The target was primosomal replication protein N: MNQEEAAENPNKFGEAGKAGENQFNLTAILVAKSILRYTPAGLPICEFELEHESEQLEASKPRMVKCTVSAVALGVAANQVNGLEVGSLKNWSGFIALRSHKSKSLRFHVCAVREC

The starting design was a 63-residue minibinder: SPADRHAEIIGRILKRVIRRFKKQYRGDPKAFRKAVKRLYKQYRKDPKLFRAMLKALREVEAE

All structures and effects on binding described here were computed predictions, not measurements.

The first trial changed Q to S at position 42, in the binder's second helix. Q42 had hydrogen-bonded to target V86 and S88 and rested against G87. Binding was expected to hold, so the starting design remained the reference, the best design so far. Serine made no lasting contact, suggesting that the glutamine's bonds added little.

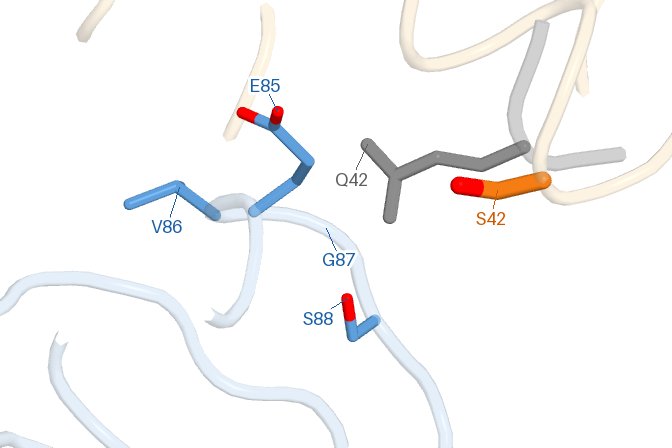
Q to S at position 42 near target E85, V86, G87 and S88, with the old side chain gray, the new one orange and target residues blue. Here and below, any dashes link polar atoms that lie close in one sampled model; only those that persist from model to model count as bonds in the text.

Next came I to V at position 10, where the first helix lay against target I29 and L89. The predicted result was parity with the reference, and isoleucine stayed. Valine only grazed those residues, and binder R20 lost its salt bridge to target E49, apparently at little cost.

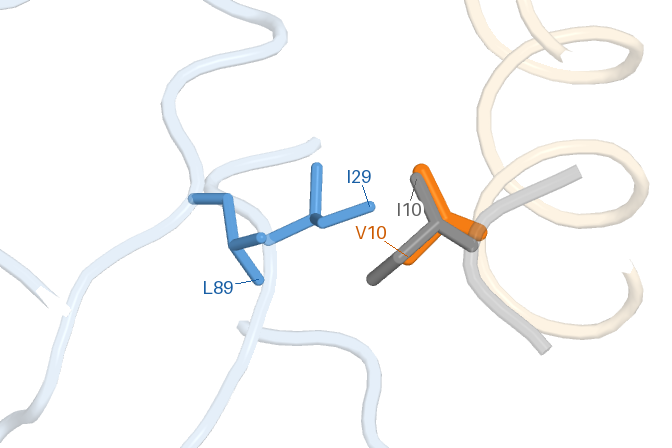
I to V at position 10, beside target I29 and L89.

The third trial changed F to Q at position 21, whose ring had leaned on target V86. This binder was predicted to engage the target more tightly, and it became the reference. Glutamine scarcely reached V86, and the bridge from binder R20 to target E49 disappeared. These contacts did not explain the gain.

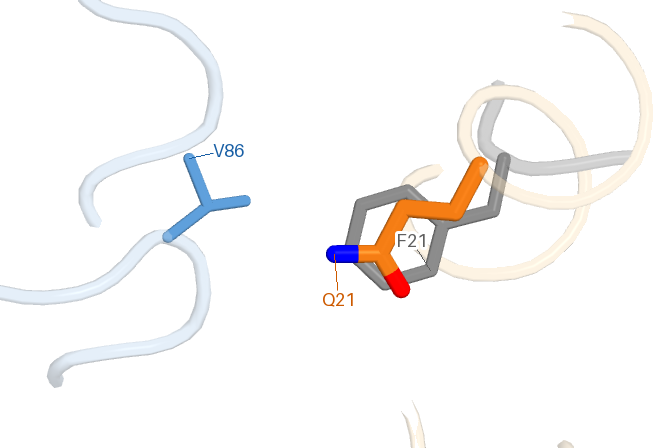
F to Q at position 21, beside target V86.

That glutamine, with its faint touch on target V86, was then replaced: Q to I at position 21. The variant lost predicted affinity, so glutamine remained. Isoleucine found no stable contact, although binder R16 and R20 gained salt bridges to target E53 and E49. With both hydrophobic residues behind glutamine, this peripheral position seemed to prefer a polar side chain.

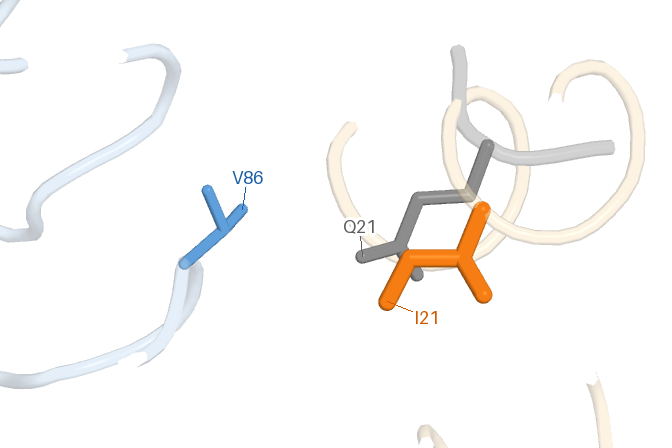
Q to I at position 21, near target V86.

The fifth trial combined R to K at position 38 with L to M at position 49. R38 had formed a salt bridge with target E85, while L49, in the third helix, brushed target L89. The prediction was essentially unchanged binding, and neither mutation was kept. Both new residues reproduced the old contacts, as might be expected when charge and hydrophobic character are conserved.

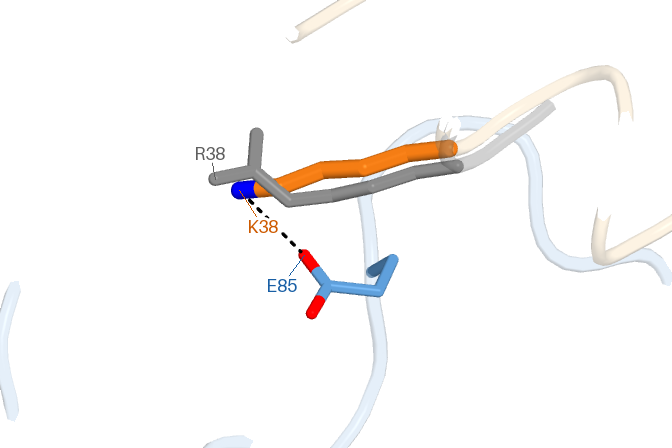
R to K at position 38, beside target E85.

Then came L to M at position 14, where leucine had sat against target I29. Binding was expected to fall, and the reference stood. Methionine touched I29 and also reached target G87, while binder R20 regained its bridge to target E49. The added contacts did not account for the loss, though a longer, more flexible chain may have fitted less well.

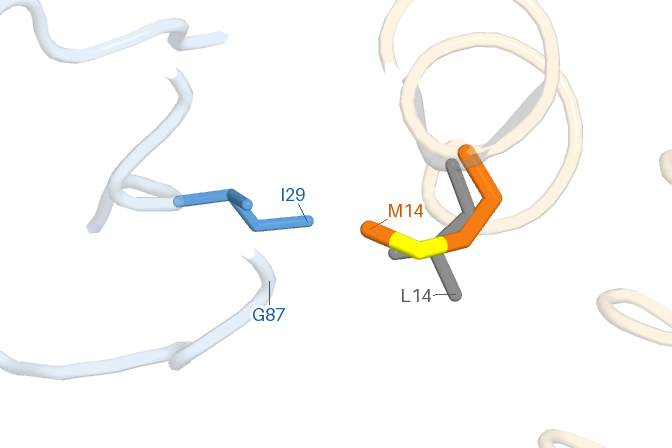
L to M at position 14, with target I29 and G87.

The seventh trial changed Q to R at position 42, where glutamine had hydrogen-bonded to the backbone of target V86 and S88. The computed result was a loss relative to the reference, so it was discarded. Arginine bridged to target E85 and still bonded to S88, but gave up the backbone bonds and approached target K90. Since serine had shed those bonds harmlessly, repulsion from K90 or sheer bulk seemed the likelier cause.

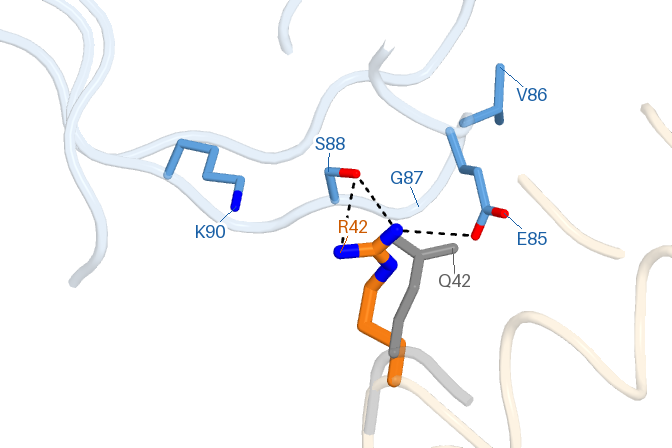
Q to R at position 42, with target E85, V86, S88 and K90.

The eighth trial, L to V at position 14, returned to the leucine resting on target I29. This binder was modelled as engaging less tightly than the reference, and leucine stayed. Valine hardly reached I29. Taken with methionine, this suggested that the site needed leucine's particular length and shape.

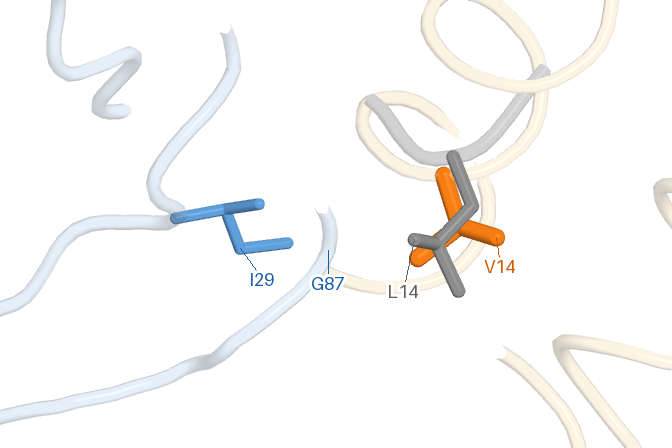
L to V at position 14, with target I29 and G87.

The ninth trial repeated I to V at position 10, against target I29 and L89, now with binder Q21 present. The variant kept its predicted affinity and was not adopted. Both contacts again became slight, and binder R20 lost a hydrogen bond to the backbone of target V31. Snug packing at position 10 appeared dispensable.

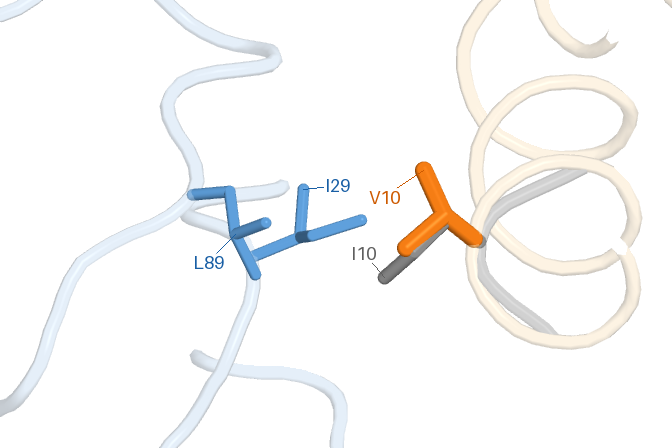
I to V at position 10, with target I29 and L89.

The tenth trial changed I to H at position 9, where isoleucine had lain against target E53. The prediction was greatly enhanced binding, and this became the reference. Histidine touched target E53, S54 and M64. Nearby, binder R12 gained packing against target E53, and binder I13 against target H52 and E53, although binder R20 lost its backbone bond to target V31. A polar ring probably suited this largely polar patch better, and may have helped the helix settle along the target strand.

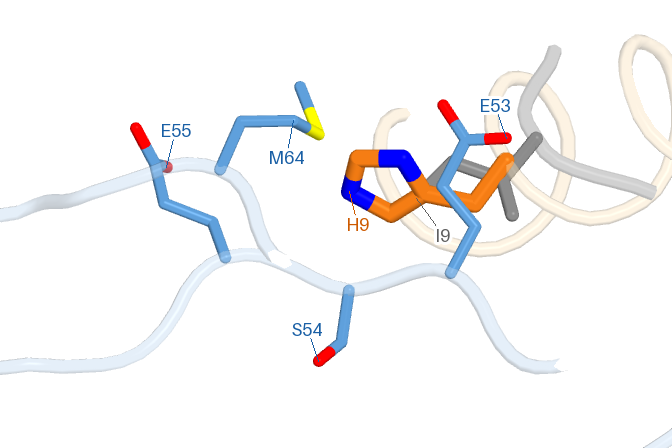
I to H at position 9, with target E53, S54, E55 and M64.

Next door, I to Q at position 10 replaced the isoleucine contacting target I29 and L89. Binding was expected to stay level, leaving the reference unchanged. Glutamine maintained both contacts, binder L49 settled against target L89, and binder R16 no longer sat near the like charge of target K66. Position 10 seemed to tolerate polarity too, perhaps because glutamine's methylene groups could still pack.

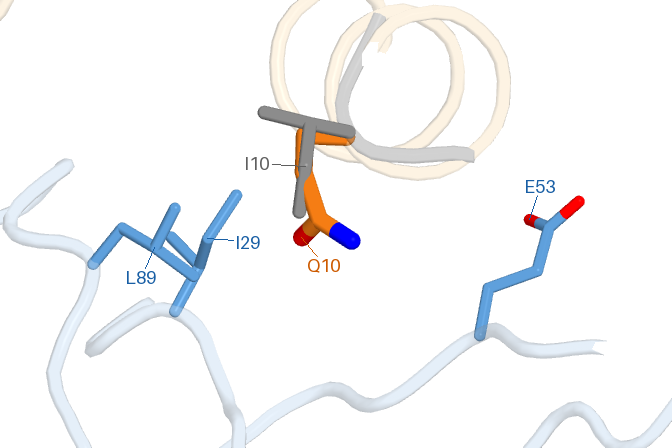
I to Q at position 10, with target I29, E53 and L89.

The twelfth trial paired R to H at position 5 with Y to H at position 43. R5 had made a salt bridge with target E55, while Y43 hydrogen-bonded to the backbone of target G87 and leaned on L89. The computed result was a large loss against the reference, and both were dropped. H5 had no persistent contact, and H43 kept the G87 bond but lost L89. New hydrogen bonds from binder H9 to target E53 and binder Q42 to target E85 evidently did not compensate. Either mutation, or both, could have been responsible.

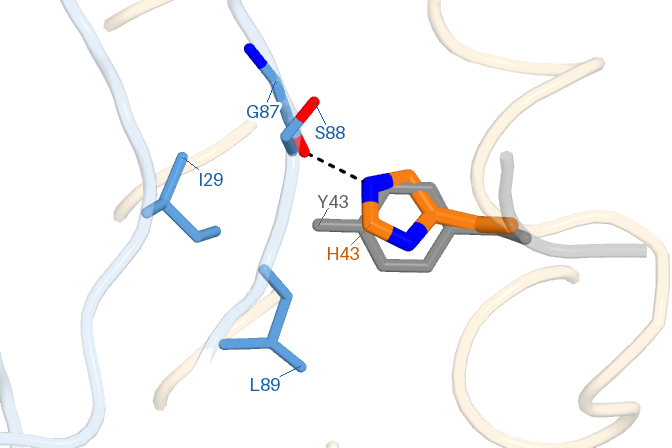
Y to H at position 43, with target I29, G87, S88 and L89.

The thirteenth trial joined R to I at position 38 with Q to L at position 42. R38 had paired with target E85, and Q42 had bonded to the backbone of target V86 and S88. This binder was predicted to hold the target more tightly, and both mutations entered the reference. Those polar links gave way to packing, I38 against E85 and L42 against target G87, while binder H9 gained a hydrogen bond to target E53. Leucine may have covered the backbone that glycine leaves exposed, but neither mutation was tried alone, so the credit belonged to the pair.

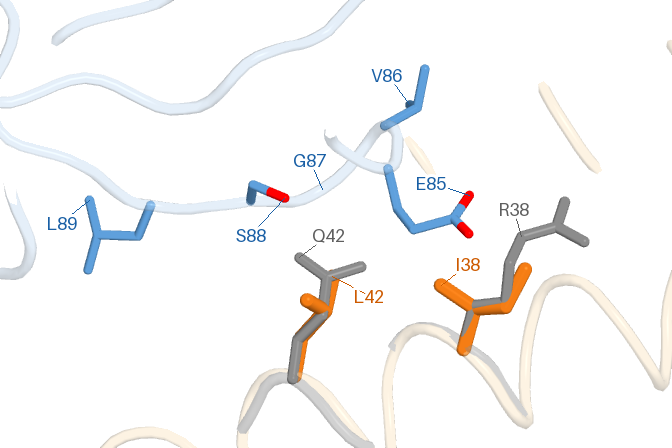
R to I at position 38 and Q to L at position 42, along target E85 through L89.

Then came Y to M at position 43, replacing the tyrosine that bonded to target G87 and rested on L89. The variant lost much of its predicted affinity and was set aside. It could not be placed reliably on the target, so its contacts were unknown. Methionine lacks both the ring and the hydroxyl, a plausible reason for the loss.

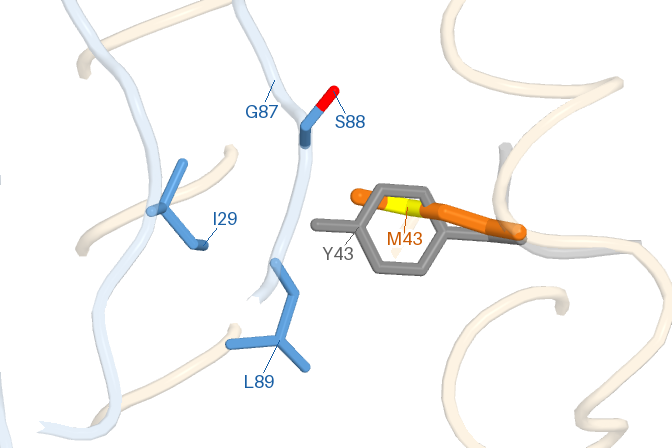
Y to M at position 43, overlaid on the reference pose near target G87 and L89.

The fifteenth trial combined R to Q at position 16 with L to M at position 49. R16 had formed a salt bridge with target E51, close to K66, and L49 had skimmed target L89. The prediction was sharply reduced binding, and neither was retained. No dependable binding arrangement emerged. Because M49 had been tolerated earlier, suspicion fell on the lost positive charge, although that mutation was never isolated.

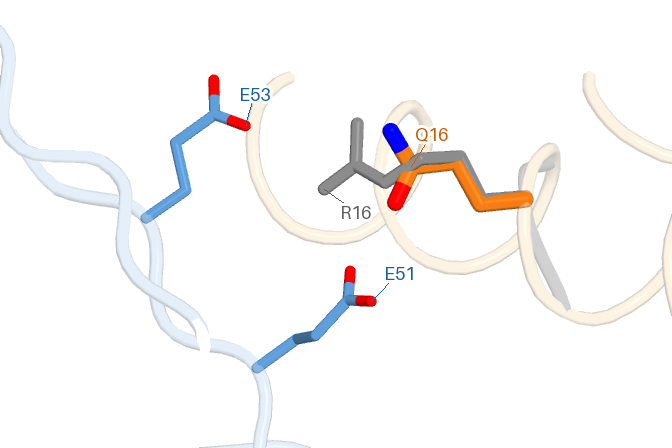
R to Q at position 16, overlaid on the reference pose near target E51 and E53.

The sixteenth trial changed Y to R at position 43, again removing the tyrosine that met target G87 and L89. Binding was expected to fall steeply, and tyrosine stayed. The variant's placement was too uncertain to read contacts from. Arginine can donate hydrogen bonds, but like methionine and histidine it probably could not match tyrosine's combination of reach, flat packing surface and hydroxyl.

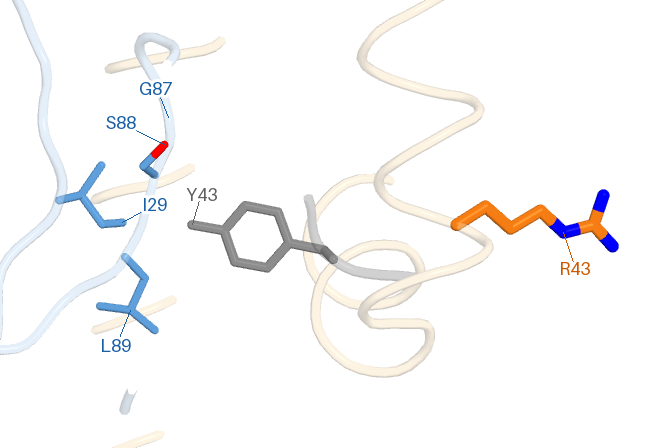
Y to R at position 43, overlaid on the reference pose near target G87 and L89.

The best design overall came from the thirteenth trial and carried H9, Q21, I38 and L42. Its interface was confidently modelled, and it was predicted to bind far better than the start. Its sequence was: SPADRHAEHIGRILKRVIRRQKKQYRGDPKAFRKAVKILYKLYRKDPKLFRAMLKALREVEAE

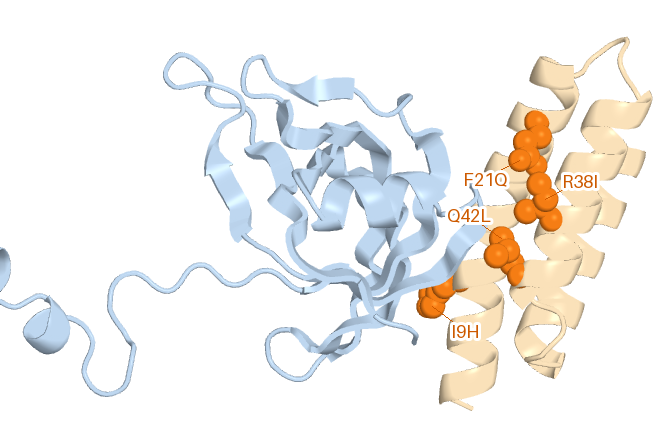
The final complex, with the target pale blue, the binder pale orange and side chains that differ from the start as orange spheres.

Altogether, the predictions favored a first helix offering both positive charge and hydrophobic packing. Binder R5 and R12 paired with target E55 and E53, and binder R16 and R20 with target E51, while binder I13, L14 and V17 covered target I29 and V31. Histidine at position 9, reaching target E53, S54 and M64, brought the largest predicted gain. Position 14 did best with leucine and position 21 with polar glutamine, whereas position 10 was forgiving.

On the second helix, the predictions favored tyrosine at position 43 against target G87 and L89, along with the hydrophobic pair I38 and L42. They argued against replacing that tyrosine, lengthening or shortening L14, placing arginine at position 42 near target K90 and, less certainly, removing the positive charge at binder position 16 or 5.